Nanobody variants against a bacterial UPF0033 domain-containing protein

The surface that our nanobody covers has two parts: a short helical stretch running into a loop, and the face of the neighbouring β-strands. It belongs to a bacterial UPF0033 domain-containing protein, and it mixes aromatic and aliphatic side chains with charged ones, many of them acidic.

Here is the target: MNGQSEAQGPPNECFDSSCPREAGEHEDRYPDAEWDAGDMGCGELVMHLRLRLKPMRPGQLFKLIARDPGAREDLPAWCRLTGHRLVYADHPVYIFARREE

And here is the starting nanobody: QLQLVESGGGLVQAGGSMRLSCAASGTIIRFFMGWHRQAPGKQRELVARILGEVTRYDDSVKGRFTISRDNTKNTVYLQMNSLKVEDTAVYYCAALDVSRPSYRGDTLQYWGQGTQVTVSS

Predicted complex (target, then binder):
């Protein structure tokens, strides 16, 4: 058991950049969105990552914690394929900038 | 523990230029760095931020302000050009350690004491 791949994401129901910001939220956050993917394997990981980045505005920053060892190679490759920029990479922490249009 | 010390503030006429510096007590390579400001009666707002070579600016300062960093001096700069009276504020340097895996609440961890910028007409 177990707690592997358990919900590592935030407990909030809406946590991506497409969500309306709550009244009174601070505008000074770094990054714009984040997700802790835990041990999720890279095939599933990049599918979820694509969905989470899709509604973000160009240039917004997304922080990912990804502990799957394959992420070291697969996430930079995924950025080259999609056009998202990999701004920071030091496993298990990755930060992406949403691609420009 | 990262300590941040701002300098370079003061009085400047509208249309003028000023450069703020933020000296850090250690390496800034793994830090998301930024400048914030708080005008009288207003909430603190992000002015500019930098991670690696990626920068982002508040719309009110785009084209006039430039954030930069010097990793060898552990210093972040804010070059402010074409200053306006509405730029008058206390300017704060802030930092977030991006190397730490965290689930949530990556809020700015370190703040400087602030430096006053006053733009007179």
């Amino acid at each position: 058991m177990n707690g592997q791949s358990e919900a590592q994401g935030p407990p909030n129901e809406c946590f991506d950049s497409s969500c309306p910001r709550e009244a009174g939220e601070h505008e000074d956050r770094y990054p714009d969105a984040e997700w802790d993917a835990g041990d999720m394997g890279c095939g599933e990981l990049v599918m979820h990552l694509r969905l989470r980045l899709k509604p973000m505005r160009p240039g917004q920053l997304f922080k990912l914690i990804a502990r799957d060892p394959g992420a070291r190679e697969d996430l930079p490759a995924w950025c080259r394929l999609t056009g998202h920029r990999l701004v920071y990479a030091d496993h298990p922490v990755y930060i992406f900038a949403r691609r420009e249009e | 523990q990262l300590q941040l010390v701002e300098s370079g503030g003061g009085l400047v006429q509208a249309g003028g230029s000023m450069r703020l510096s933020c000296a850090a007590s250690g390496t800034i390579i793994r830090f998301f760095m930024g400048w914030h400001r708080q005008a009288p009666g207003k909430q603190r707002e992000l002015v500019a931020r930098i991670l690696g070579e990626v920068t982002r600016y508040d719309d009110s300062v785009k084209g006039r302000f430039t954030i930069s960093r010097d990793n060898t001096k552990n210093t972040v700069y804010l070059q402010m050009n074409s200053l306006k009276v509405e730029d008058t504020a206390v300017y704060y340097c802030a930092a977030l350690d991006v190397s730490r895996p965290s689930y949530r609440g990556d809020t700015l961890q370190y703040w400087g004491q602030g430096t006053q910028v006053t733009v007179s007409s």

Every structure and binding outcome here comes from computational prediction, not from measurement. Residues are numbered sequentially along each chain, without an antibody numbering scheme.

At the start, the binder's Phe32, His36, Leu46, Arg49, Leu96 and Leu108 gather around target Tyr30 in the loop. Binder Arg49 and Arg56 form salt bridges with target Asp32, while binder Leu51, Val54 and Val98 rest on the strands. Each variant is made from the best design so far, which we call the parent sequence, and is compared with it. Residues belong to the binder unless marked as the target's.

Variant 1. L96V and G105S, both in CDR3, leave predicted binding about the same. Val96 still reaches target Tyr30, as the longer leucine does. Gly105 only grazes target Glu34, and serine there finds no lasting partner. We keep the starting sequence as the parent.

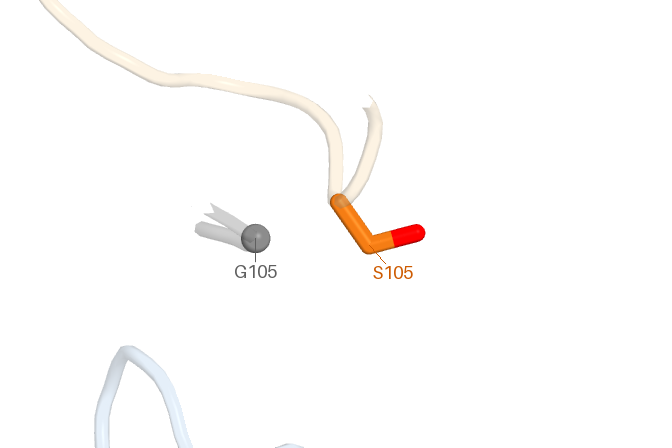
G105S has no target residue near enough to draw; in these close-ups the old side chain is gray, the new one orange and target residues blue. Each close-up shows one of several predicted models, with close polar atoms joined by dashes; the text goes by what most predictions agree on, which may be fewer bonds.

Variant 2. V98P in CDR3 also makes no appreciable difference to the prediction. Valine lies against target Tyr88 and Ile95. Proline keeps the first contact, gives up the second and adds a backbone hydrogen bond to target Lys63, while Arg30 pairs with target Asp90 in the shifted pose. These exchanges may cancel out, and the parent sequence stands.

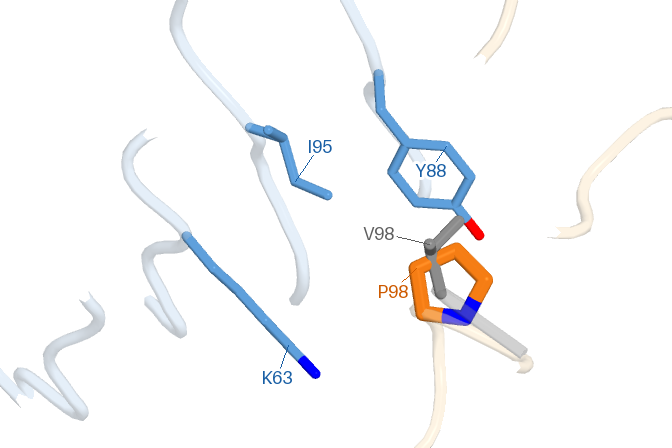
V98P is shown with target Lys63, Tyr88 and Ile95.

Variant 3. L108P, late in CDR3, gives a predicted gain. Leucine contacts target Tyr30, and proline contacts both that ring and target Asp28. As the pose adjusts, Arg49 and the backbone of Asp106 each gain a hydrogen bond to the backbone of target Tyr30. Proline restricts the chain's conformation, so it may hold CDR3 in a shape that suits the target loop. This becomes the parent sequence.

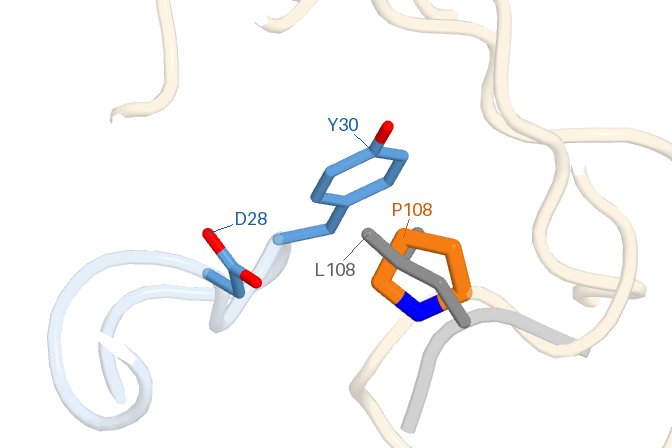
L108P appears beside target Asp28 and Tyr30, with the old binder laid onto the new pose.

Variant 4. Combining G34M in CDR1 with R49V in CDR2 brings a predicted loss. Methionine presses on target Tyr30, which glycine hardly reaches. Val49 still touches that ring but cannot supply arginine's salt bridge to target Asp32 or its hydrogen bond to the loop backbone. His36 also loses its hold on target Tyr30. Either mutation could be responsible, and neither is kept.

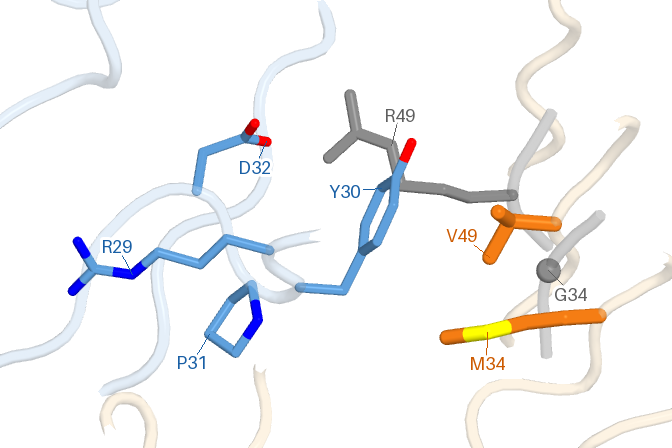
R49V and G34M are shown with target Arg29, Tyr30, Pro31 and Asp32.

Variant 5. With M33I in CDR1, the prediction holds level. Methionine and isoleucine both merely brush target Tyr30, which suggests that this side chain contributes little directly. Met33 stays.

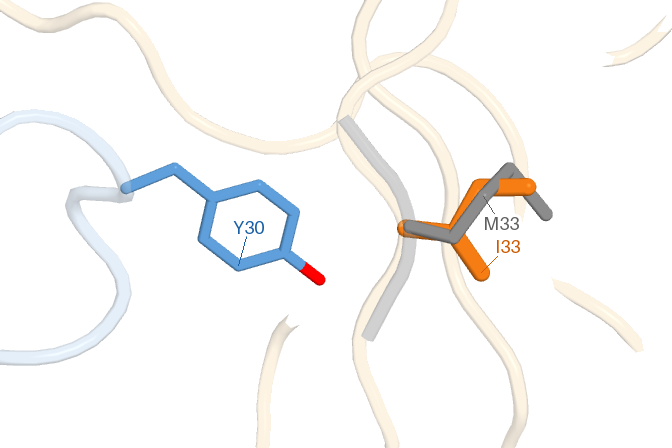
M33I is drawn near target Tyr30.

Variant 6. D106G in CDR3 produces a predicted gain. Aspartate makes a salt bridge with target Lys63 and touches target Pro31, but it also sits against the negatively charged target Glu34. Glycine sheds those contacts and keeps the backbone hydrogen bond to target Tyr30. Elsewhere, Phe32 reaches target Ile95, Arg49 reaches target Leu61, and the Val98 backbone bonds to target Lys63. Relief of charge repulsion plausibly outweighs the lost salt bridge. We carry Gly106 forward.

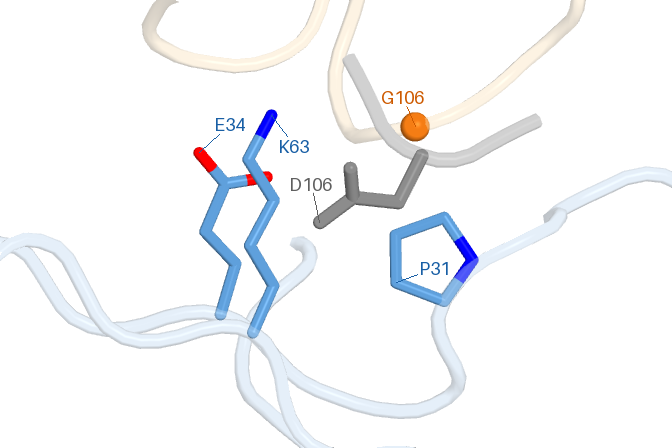
D106G is shown with target Pro31, Glu34 and Lys63.

Variant 7. For G34F in CDR1, the result is a large predicted loss. Glycine lies at the edge of contact with target Tyr30, whereas phenylalanine meets target Asp28 in a shifted pose. His36 loses its hydrogen bond to target Tyr30, and Phe32 leaves target Pro31 and Ile95. A bulky ring probably crowds the space around the target tyrosine. We retain Gly34.

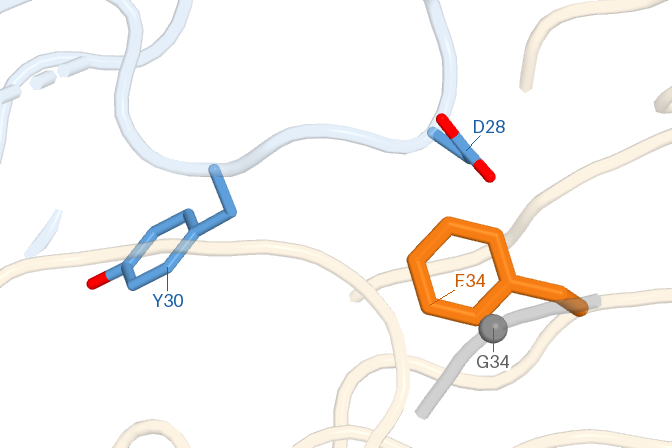
G34F appears with target Asp28 and Tyr30.

Variant 8. F32L in CDR1 and D58Y in CDR2 together cause a large predicted loss. Leucine keeps phenylalanine's contacts with target Tyr30, Pro31 and Leu61 but misses target Ile95. Tyr58 finds target Glu27, where aspartate has no stable partner, yet Arg49 no longer lies against target Tyr30. The fit around the loop seems disturbed, though we cannot say by which mutation. Both are dropped.

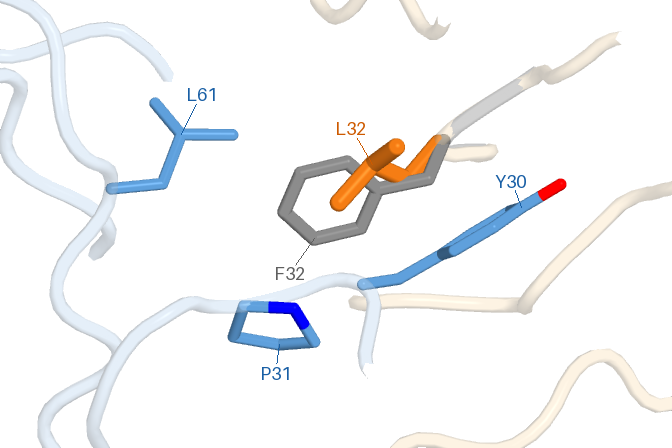
F32L is overlaid in the new pose with target Tyr30, Pro31 and Leu61.

Variant 9. P101Y in CDR3 comes out as a predicted loss. Tyrosine preserves proline's contact with target Ile65, adds target Pro10 and hydrogen-bonds to target Asp36. Next door, however, Ser102 loses hydrogen bonds to target Glu34 and Lys63. Proline's hold on the loop shape may be worth more than the added contacts, and it remains in the parent sequence.

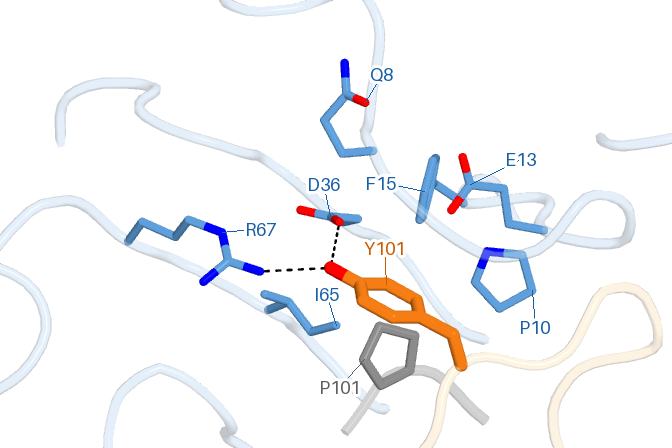
P101Y is overlaid in the new pose among target residues including Pro10, Asp36 and Ile65.

Variant 10. G52V in CDR2 and T107V in CDR3 yield a predicted gain. Gly52 has no steady contact, while valine settles against target Val87, a natural hydrophobic match. Thr107 rests on target Asp28, whereas Val107 only skims target Glu27, Asp28 and Arg29. Arg104 also picks up target Phe15. The valine pairing is a tempting explanation, but the two mutations arrive together, so neither can take the credit. Both enter the parent sequence.

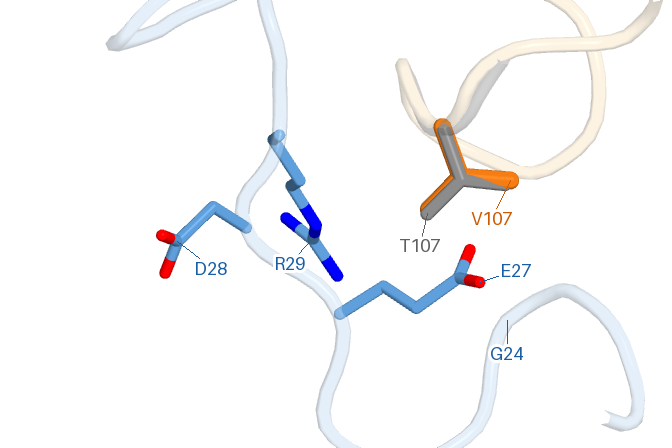
T107V is overlaid in the new pose near target Gly24, Glu27, Asp28 and Arg29.

Variant 11. V107S changes that CDR3 position again, and we see a predicted loss. Valine's light contacts shrink to a graze of target Asp28. The pose moves, Ser102 loses its bonds to target Glu34 and Lys63, and Arg104 leaves target Phe15. With so little direct contact, the branched valine may act by supporting the shape of CDR3. It stays.

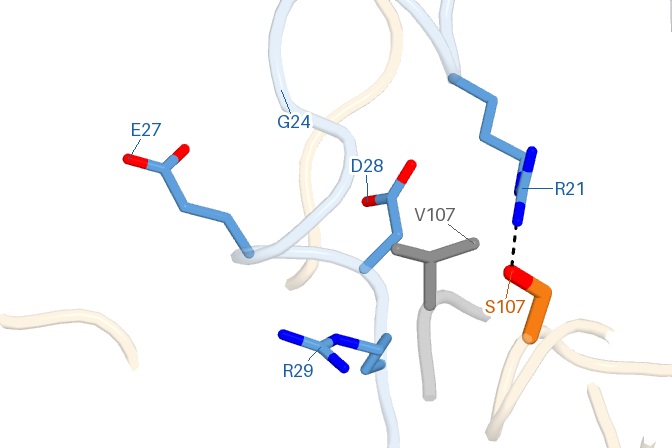
V107S is shown with target residues including Glu27, Asp28 and Arg29.

Variant 12. R56N in CDR2, paired with R100L in CDR3, leads to a large predicted loss. Asn56 trades the salt bridge to target Asp32 for a hydrogen bond to the backbone of target Gly59, and it removes a positive charge near target Arg57. Leu100 keeps arginine's backbone bond to target Lys63. The missing salt bridge is a plausible cause, although this pair does not isolate it. The parent sequence is unchanged.

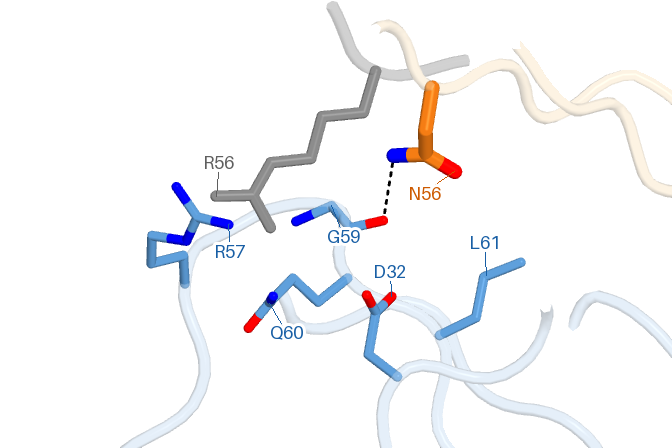
R56N is drawn with target Asp32, Arg57, Gly59, Gln60 and Leu61.

Variant 13. From E53D in CDR2 and S99F in CDR3 we get a predicted gain. The shorter Asp53 no longer lies along target Arg85 but preserves the salt bridge to it. Ser99 scarcely reaches target Val93, while phenylalanine covers both target Val93 and Asp90. Arg56 gains hydrogen bonds to the backbone of target Glu27 and Arg29, although Ser102 loses its bonds to target Glu34. Broader coverage of the strands may help, as may the shift in pose. We carry both mutations forward without knowing their separate shares.

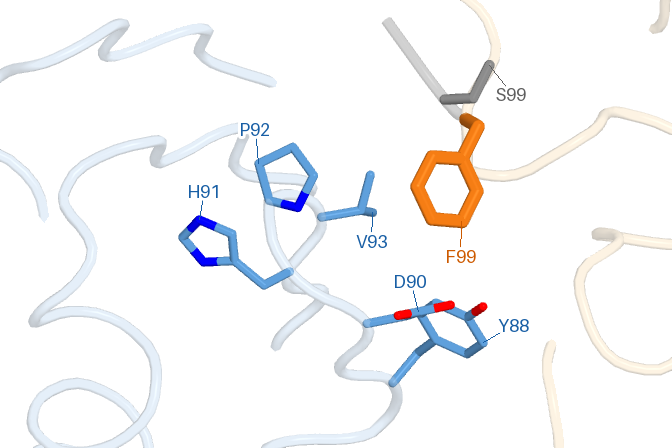
S99F appears with target Tyr88, Asp90, His91, Pro92 and Val93.

Variant 14. F32M in CDR1 with G105Q in CDR3 gives a large predicted loss. Methionine holds target Tyr30 and Pro31 but, like leucine earlier, misses target Ile95. Gln105 leans on target Glu34, which glycine only brushes, and Arg56 loses its bonds to the target backbone. An aromatic ring at position 32 may best span loop and strand, though both replacements come with a second mutation. We keep neither change.

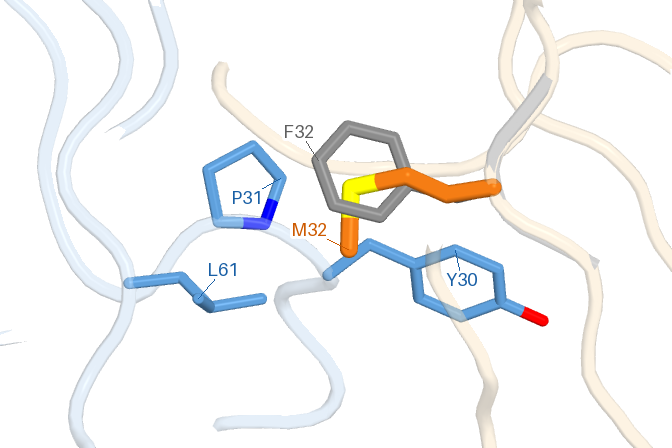
F32M is overlaid in the new pose beside target Tyr30, Pro31 and Leu61.

Variant 15. G106S in CDR3 is predicted to be about neutral. Serine retains the backbone bond to target Tyr30, touches target Pro31 and hydrogen-bonds to target Glu34. Since a small neutral side chain is tolerated, the earlier gain here probably reflects removing aspartate more than any special flexibility of glycine. The parent sequence keeps Gly106.

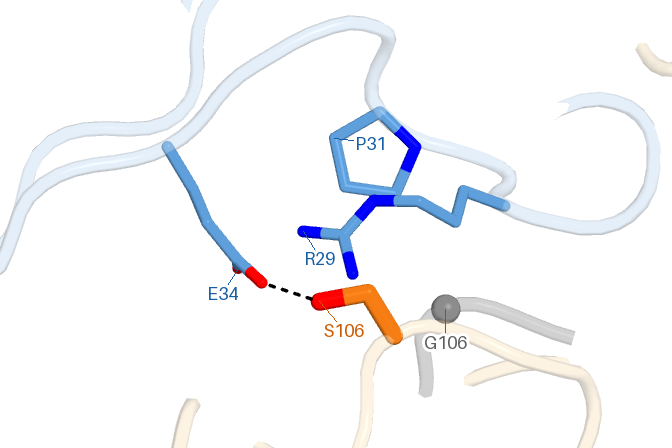
G106S is shown with target Arg29, Pro31 and Glu34.

Variant 16. Putting R49W in CDR2 together with G105Q in CDR3 results in a large predicted loss. Tryptophan maintains contact with target Tyr30 and Leu61 but forfeits arginine's salt bridge to target Asp32 and its bond to the loop backbone. Gln105, like glycine, makes only glancing contact with target Glu34. The lost polar contacts may matter, but G105Q also appears in variant 14 and could itself be costly. Both mutations are set aside.

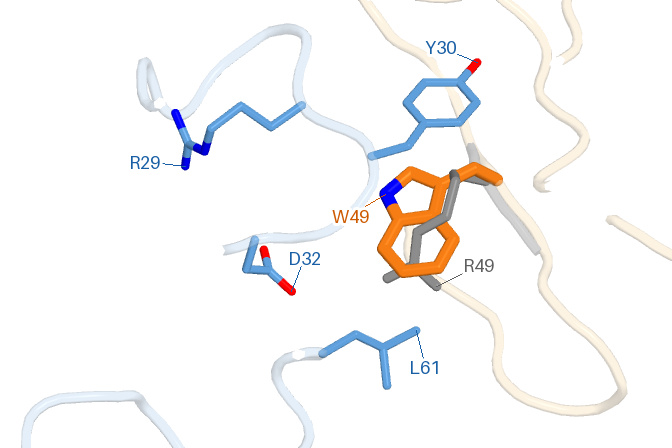
R49W is overlaid in the new pose with target Arg29, Tyr30, Asp32 and Leu61.

Variant 17. G34L in CDR1 and V52W in CDR2 bring a large predicted loss. In the parent sequence, Gly34 lies near target Tyr30 and Val52 sits on target Val87. The variant cannot be placed reliably on the target, so there are no new contacts to explain the result, and crowding is only a guess. The parent sequence stands.

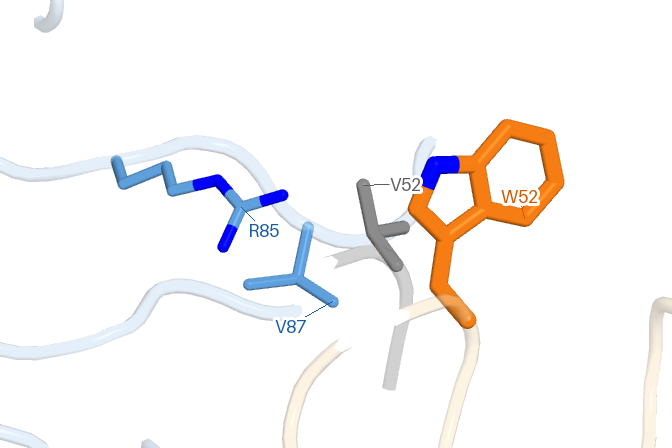
V52W is drawn with target Arg85 and Val87.

The best design overall is therefore variant 13, a large predicted gain over the start. It carries G52V, E53D, S99F, D106G, T107V and L108P.

Its sequence is: QLQLVESGGGLVQAGGSMRLSCAASGTIIRFFMGWHRQAPGKQRELVARILVDVTRYDDSVKGRFTISRDNTKNTVYLQMNSLKVEDTAVYYCAALDVFRPSYRGGVPQYWGQGTQVTVSS

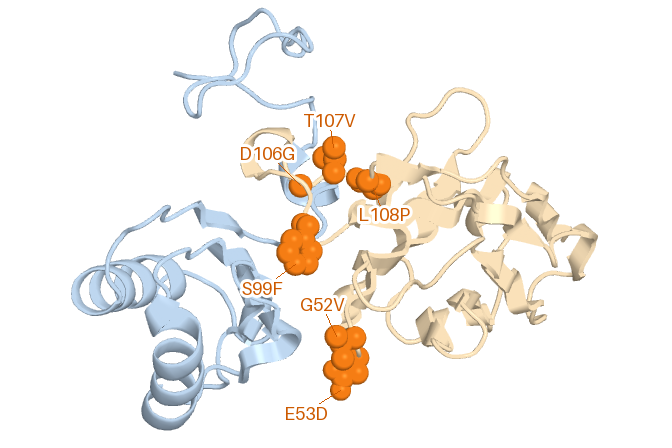
The whole final complex shows the target in pale blue and the binder in pale orange, with side chains that differ from the start as orange spheres.

So what does this target want? The predictions favor a snug seat for target Tyr30, built from an aromatic Phe32, a hydrogen-bonding His36, an aliphatic Leu96 and a rigid Pro108, with glycine leaving room at position 34. They favor arginines at 49 and 56 facing target Asp32, and the best design keeps an acid at 53 facing target Arg85. Over the strands, they favor hydrophobic side chains: Leu51, Val52 and Val54 around target Val87, and Val98 and Phe99 around target Val93. Elsewhere in CDR3, they prefer proline to tyrosine at 101, valine to serine at 107, and a small neutral residue at 106. They argue against bulk at 34 and a negative charge at 106, beside target Glu34. More tentatively, because the evidence comes from paired mutations, they also argue against glutamine at 105 and against replacing Phe32, Arg49 or Arg56.